# Substitutions in a minibinder against a DUF4352 domain-containing protein

The target was a DUF4352 domain-containing protein from Hyphomicrobiales.

Target sequence: MKVRLLTLLAPGALAAGLAACGPSTQEVSDLRQACPQAMRVQDAATLTRFRPSGGRDRTDVMFQAELSKVDIACDPRRGSVYVELTLDIVVNEGPALTDRTANVGYFVRLMDPAGTIVQGRNFSADYRFSGNRNRQGSSEQLTLNVPLREGQQGGAFTVAVGLLPTAEELEFNRRGGRQ

Starting binder sequence: DLDYFRLLLELLAEKASSPREFYYRLIFVNIMIDIFESDSDLSEEEKDLLAKLKSEFKRKRAEASQ

A model of the two together, with the target as the first chain:
Amino acid sequence: MKVRLLTLLAPGALAAGLAACGPSTQEVSDLRQACPQAMRVQDAATLTRFRPSGGRDRTDVMFQAELSKVDIACDPRRGSVYVELTLDIVVNEGPALTDRTANVGYFVRLMDPAGTIVQGRNFSADYRFSGNRNRQGSSEQLTLNVPLREGQQGGAFTVAVGLLPTAEELEFNRRGGRQ
Amino acid sequence: DLDYFRLLLELLAEKASSPREFYYRLIFVNIMIDIFESDSDLSEEEKDLLAKLKSEFKRKRAEASQ
């Protein structure tokens, strides 16, 4: 019984075992510790949108958005690191919103160790408030592939994220205090 | 938007409460420059302000590395 099992599978199992234990997978897993760091850009972490013709009081607010959570995970590959990014955006309806919808732009930028932007995209998300809920949100999932040259570590890269405020919204963030 | 470029220039000029706050400010301005450089709809005045912003950003980054 044991001998038959060994003789039937021994050559294939040994070959498969040797392939499964290949040195490239171990070298790639050693890079796991050097996942890029996620950074929420503080001046772009919140967004307060005002109605076009009003003042800048709480009664003029159409909606407020917050980048409430940024999670990063990575999977080292041969000569690269595959990054999964999760962004939680929360949107609160304000008293000036008439059509009960909000559109929120956000950015993702990959920065190398020198601080040079080497990849990036802008995105948008739409939210509809309904009935008895004045709070909406989404979990945005994004992937990046980070090519690594010889001697580069994934952890020396930064993934910077934020919302896309207008000039008025940015000024409000700075004037309104803490980010 | 002309107001955006002026606001970013003001942000670069403001005294930071710490070196770490200034570092994060530089990151934000760097990203905003990248966003605006990809915008094909900039007016000539906006292009001029963007060039000024890029110059001031480089100067401030050089100061921060001291």

All structures and binding outcomes were computed rather than measured.

## Trial 1: L7I

The L7I variant was predicted to bind about as well as its parent, the starting design. In the binder's first helix, Ile7 still met target Ala167 and Leu170 but exchanged Glu171 for Arg174. Other contacts shifted, with binder Glu10 gaining a salt bridge to Arg174 as Leu11 left it. The parent was kept.

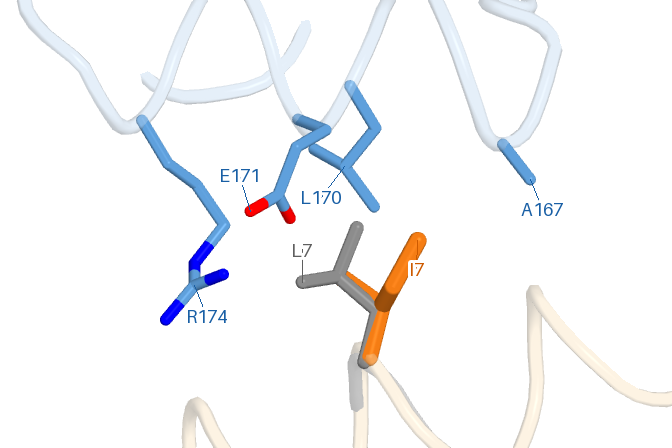
L7I beside target Ala167, Leu170, Glu171 and Arg174, with the old side chain gray, the new one orange and target residues blue. Each close-up shows one of several predicted models, with close polar atoms joined by dashes; some don't hold up in repeat predictions, and the text doesn't count them.

## Trial 2: Y23R

With Y23R, the modelled complex stayed about as strong as before. At this second-helix position, tyrosine and arginine both only grazed target Met39, so there was probably little to lose. The substitution was not retained.

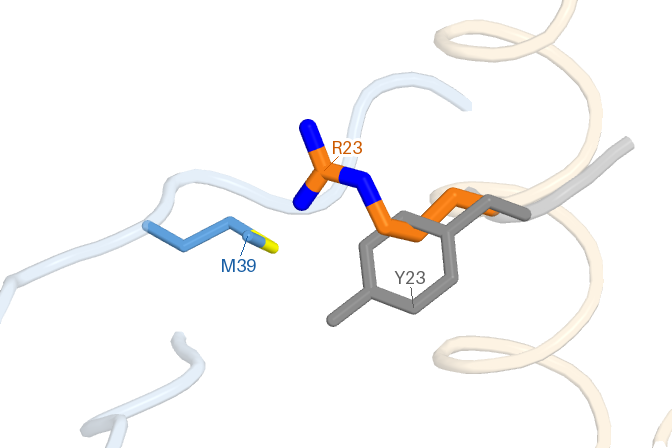
Y23R beside target Met39.

## Trial 3: Y4I, E14W, Y24V

Together, Y4I, E14W and Y24V greatly reduced predicted affinity and were dropped. Binder Tyr4, in the first helix, had hydrogen-bonded to the backbone of target Pro165 and lain against Pro165, Thr166, Ala167 and Leu170. Isoleucine reached only the last two. In the binder's loop, Trp14 forfeited a salt bridge to target Arg174, while Val24 in the second helix lost target Met39. Any of these losses could have contributed.

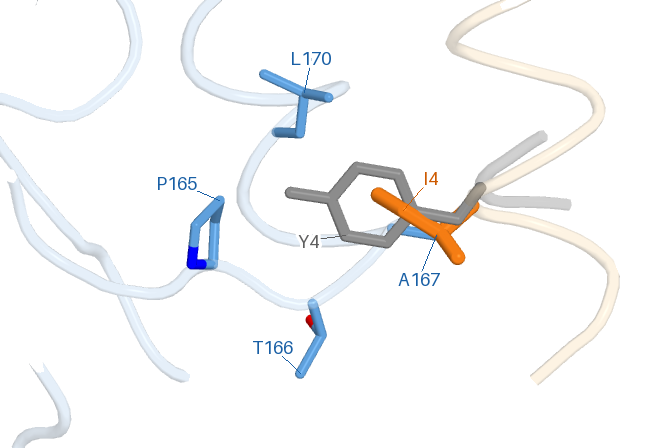
Y4I with target Pro165, Thr166, Ala167 and Leu170.

## Trial 4: Y4H, E10D, L11N

Y4H, E10D and L11N were predicted to be strongly detrimental as a set and were discarded. Binder His4 hydrogen-bonded to the target backbone at Pro165 and Ala167 but lost Leu170. Binder Asn11 added a hydrogen bond to target Arg174, which binder Asp10 only brushed. The extra hydrogen bonds apparently could not replace the lost nonpolar surface.

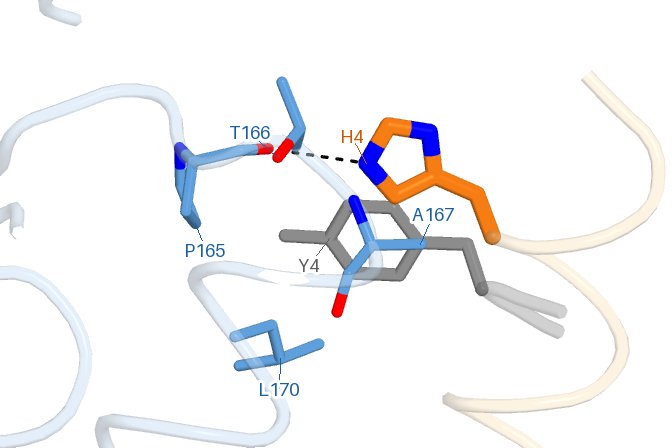
Y4H with target Pro165, Thr166, Ala167 and Leu170.

## Trial 5: D34N

For D34N, computed binding was essentially unchanged, and the parent stood. This second-helix residue traded its salt bridge with target Arg109 for a hydrogen bond and stayed against target Ile117. A neutral polar partner seemed sufficient for the arginine.

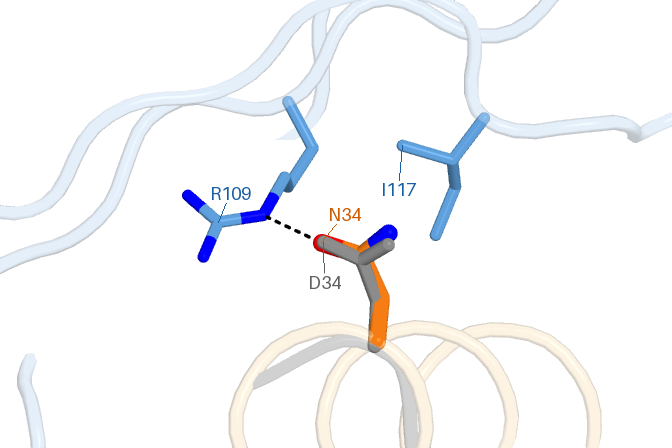
D34N with target Arg109 and Ile117.

## Trial 6: Y4L

The Y4L variant was a weaker predicted binder than the parent and was set aside. Leucine kept target Ala167 but lost Pro165, Thr166 and Leu170, along with the backbone hydrogen bond. This isolated change suggested that hydrophobicity without tyrosine's reach was not enough.

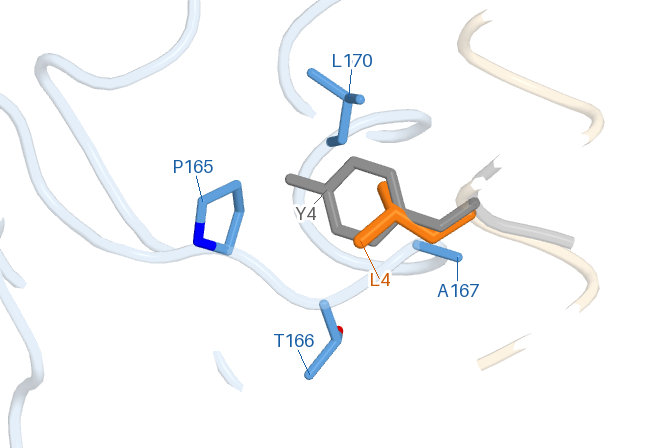
Y4L with target Pro165, Thr166, Ala167 and Leu170.

## Trial 7: E10R, L11E, D34T

Owing to E10R, L11E and D34T, the modelled complex weakened sharply. Binder Arg10 found no lasting partner, Glu11 lost leucine's contact with target Arg174, and Thr34 gave up the salt bridge to target Arg109. The binder also shifted on the target, and its Glu14 no longer paired with Arg174. No single cause could be separated, and none of the three was kept.

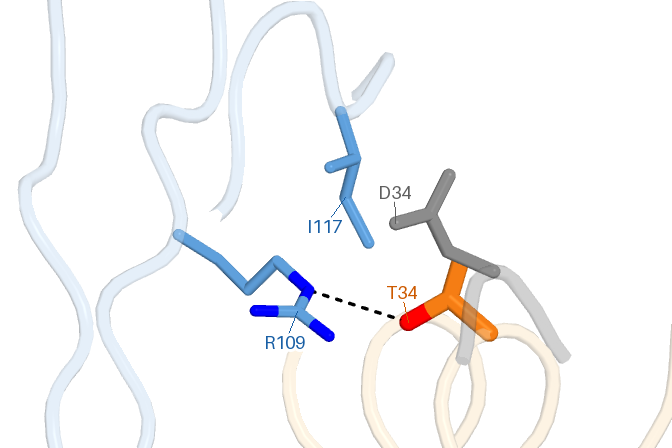
D34T with target Arg109 and Ile117.

## Trial 8: D3A

The D3A substitution was neutral for predicted affinity and was not adopted. Both side chains merely skimmed target Ala167, suggesting that this charge near the binder's N-terminus mattered little.

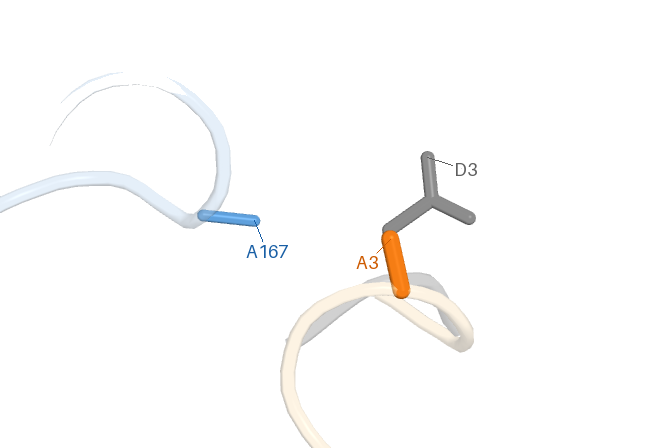
D3A beside target Ala167.

## Trial 9: L11A, E14Y, I35V

Relative to the parent, L11A, E14Y and I35V were jointly detrimental to predicted binding and were dropped. Target Arg174 lost both the binder's Glu14 salt bridge and most of its contact with position 11, a plausible cause. Binder Val35, like isoleucine before it, made only glancing contacts.

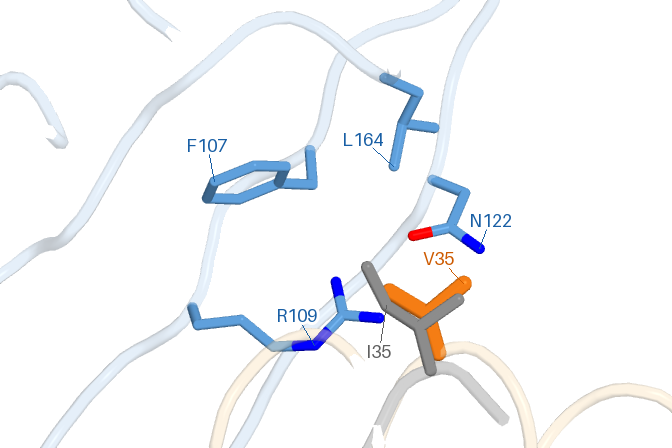
I35V with target Phe107, Arg109, Asn122 and Leu164.

## Trial 10: L11M

For L11M, computed binding improved over the parent. Binder Met11 remained against target Arg174 and also reached Leu170. Its longer, flexible side chain probably extended the nonpolar contact along the target helix. This variant became the parent.

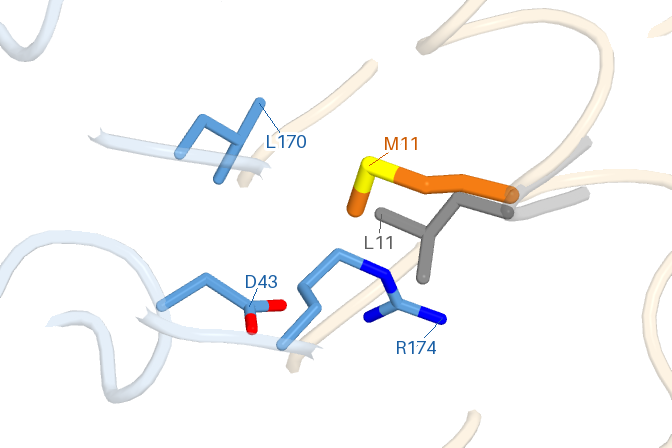
L11M with target Asp43, Leu170 and Arg174.

## Trial 11: D3N, Y4L, Y23F

The variant carrying D3N, Y4L and Y23F was predicted to bind more weakly than the new parent and was discarded. Binder Leu4 again held only target Ala167, while binder Asn3 stayed peripheral. Binder Tyr23 had rested on target Met39 in this parent, and phenylalanine loosened that contact. Trial 6 made Y4L the likeliest cause.

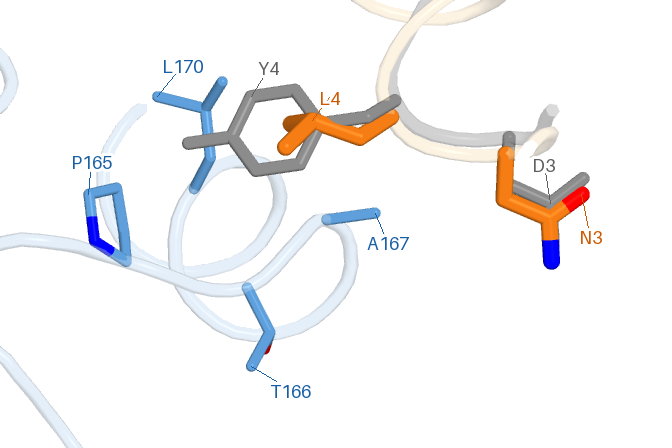
Y4L and D3N with target Pro165, Thr166, Ala167 and Leu170.

## Trial 12: Y4E

Owing to Y4E, the predicted complex weakened greatly. Glutamate hydrogen-bonded to the backbone of target Ala167 but lost Pro165, Thr166 and Leu170, and binder Tyr23 slipped off target Met39. A carboxylate probably suited this largely nonpolar patch poorly. Tyrosine was retained.

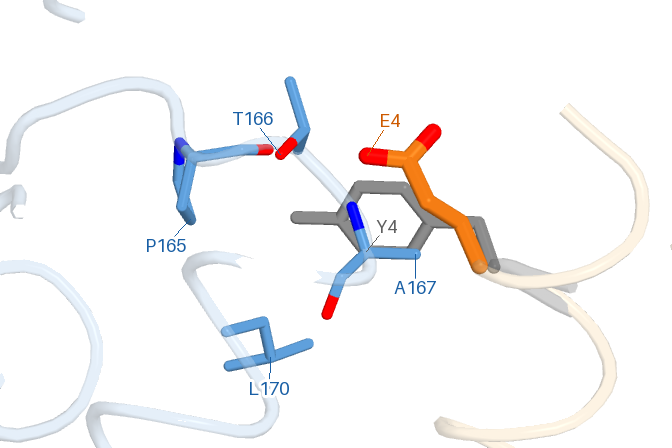
Y4E with target Pro165, Thr166, Ala167 and Leu170.

## Trial 13: M11E

The M11E substitution severely reduced predicted affinity. Binder Glu11 formed a salt bridge with target Arg174, but it lost Leu170 and sat near the negative charge of target Asp43, which binder Phe28 no longer contacted. Repulsion and lost packing likely outweighed the new ion pair, and methionine stayed.

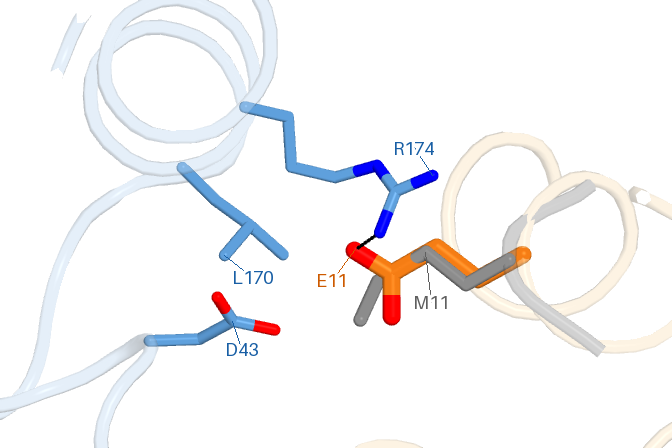
M11E with target Asp43, Leu170 and Arg174.

## Trial 14: Y4M, Y23R, I31V

Y4M, Y23R and I31V were together predicted to be neutral, leaving the parent in place. Binder Met4 lost target Pro165 and its hydrogen bond but still spanned Thr166, Ala167 and Leu170. Binder Arg23 left target Met39, and binder Val31 preserved contact with target Phe107 and Arg109. Broad coverage at position 4 may have mattered more than hydrogen bonding, although the accompanying substitutions could have masked a cost.

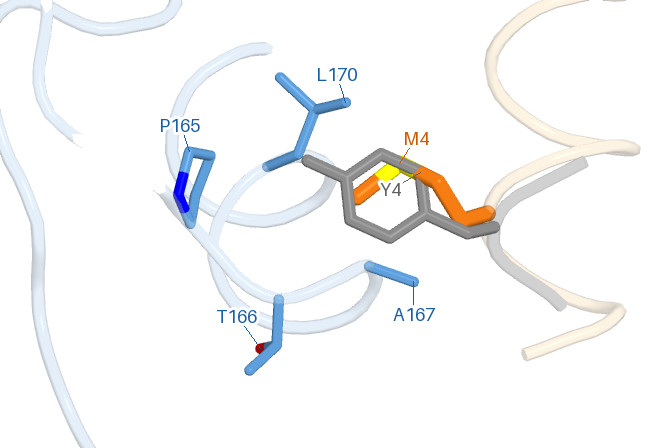
Y4M with target Pro165, Thr166, Ala167 and Leu170.

## Trial 15: L7P

For L7P, computed binding fell below the parent's. Proline kept target Leu170 and Glu171 but lost Ala167. Binder Glu10 gained a salt bridge to target Arg174 while approaching the like-charged Glu171. Lacking a backbone amide hydrogen, proline may also have strained the first helix. Leucine was kept.

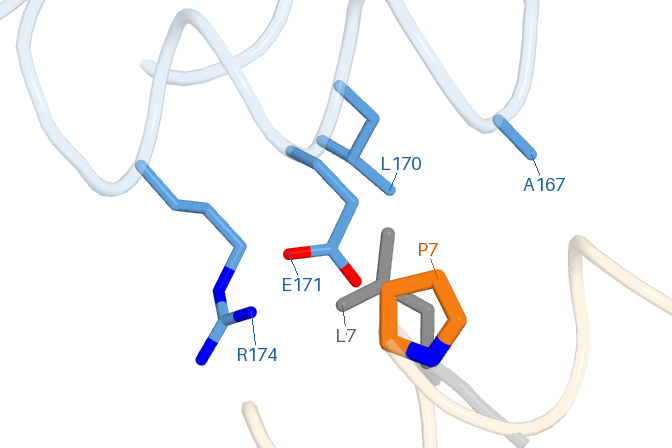
L7P with target Ala167, Leu170, Glu171 and Arg174.

## Trial 16: Y24N, I27V, I31V

The variant combining Y24N, I27V and I31V was a stronger predicted binder than the parent and was carried forward. Binder Tyr24 had contacted only target Met39. Asparagine also met Val41 and Gln42 and hydrogen-bonded to the backbone of Arg40 and Gln42. Binder Val27 retained target Met39 and Met111, Val31 retained target Phe107 and Arg109, and Met11 gained target Asp43. A compact amide pairing with exposed backbone was a plausible source of the gain, but Y24N was never tested alone.

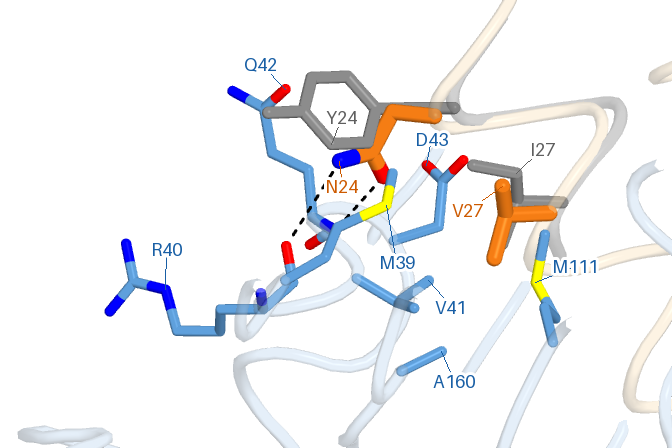
Y24N and I27V with target Met39, Arg40, Val41, Gln42 and Met111.

## What the predictions favored

The best design overall carried L11M, Y24N, I27V and I31V. It was predicted to bind better than the start, with a confidently modelled interface.

Final binder sequence: DLDYFRLLLEMLAEKASSPREFYNRLVFVNVMIDIFESDSDLSEEEKDLLAKLKSEFKRKRAEASQ

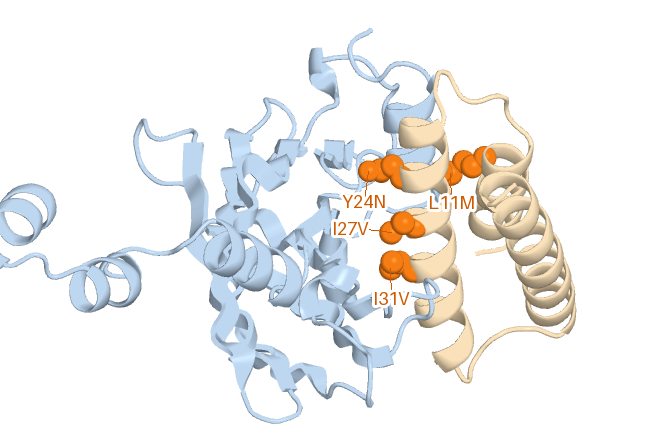
The final complex, with the target pale blue, the binder pale orange and side chains differing from the start as orange spheres.

On the binder's first helix, the predictions favored uncharged side chains that reached target Leu170: tyrosine at position 4 (possibly methionine), leucine or isoleucine at 7, and methionine at 11. Binder Glu14 paired with target Arg174, and variants losing that bridge fared worse, though always with other changes.

On the second helix, they favored asparagine at 24 against the target backbone, together with valines at 27 and 31 on the target's strands. Position 34 accepted aspartate or asparagine opposite target Arg109. Binder Phe28 packed broadly and Asn30 hydrogen-bonded to the backbone of target Gly115, but neither was varied. Positions 3 and 23 appeared tolerant.

The predictions argued against leucine or glutamate at 4, proline at 7 and glutamate at 11. Around target Leu170, new polar bonds did not appear to repay lost nonpolar contact.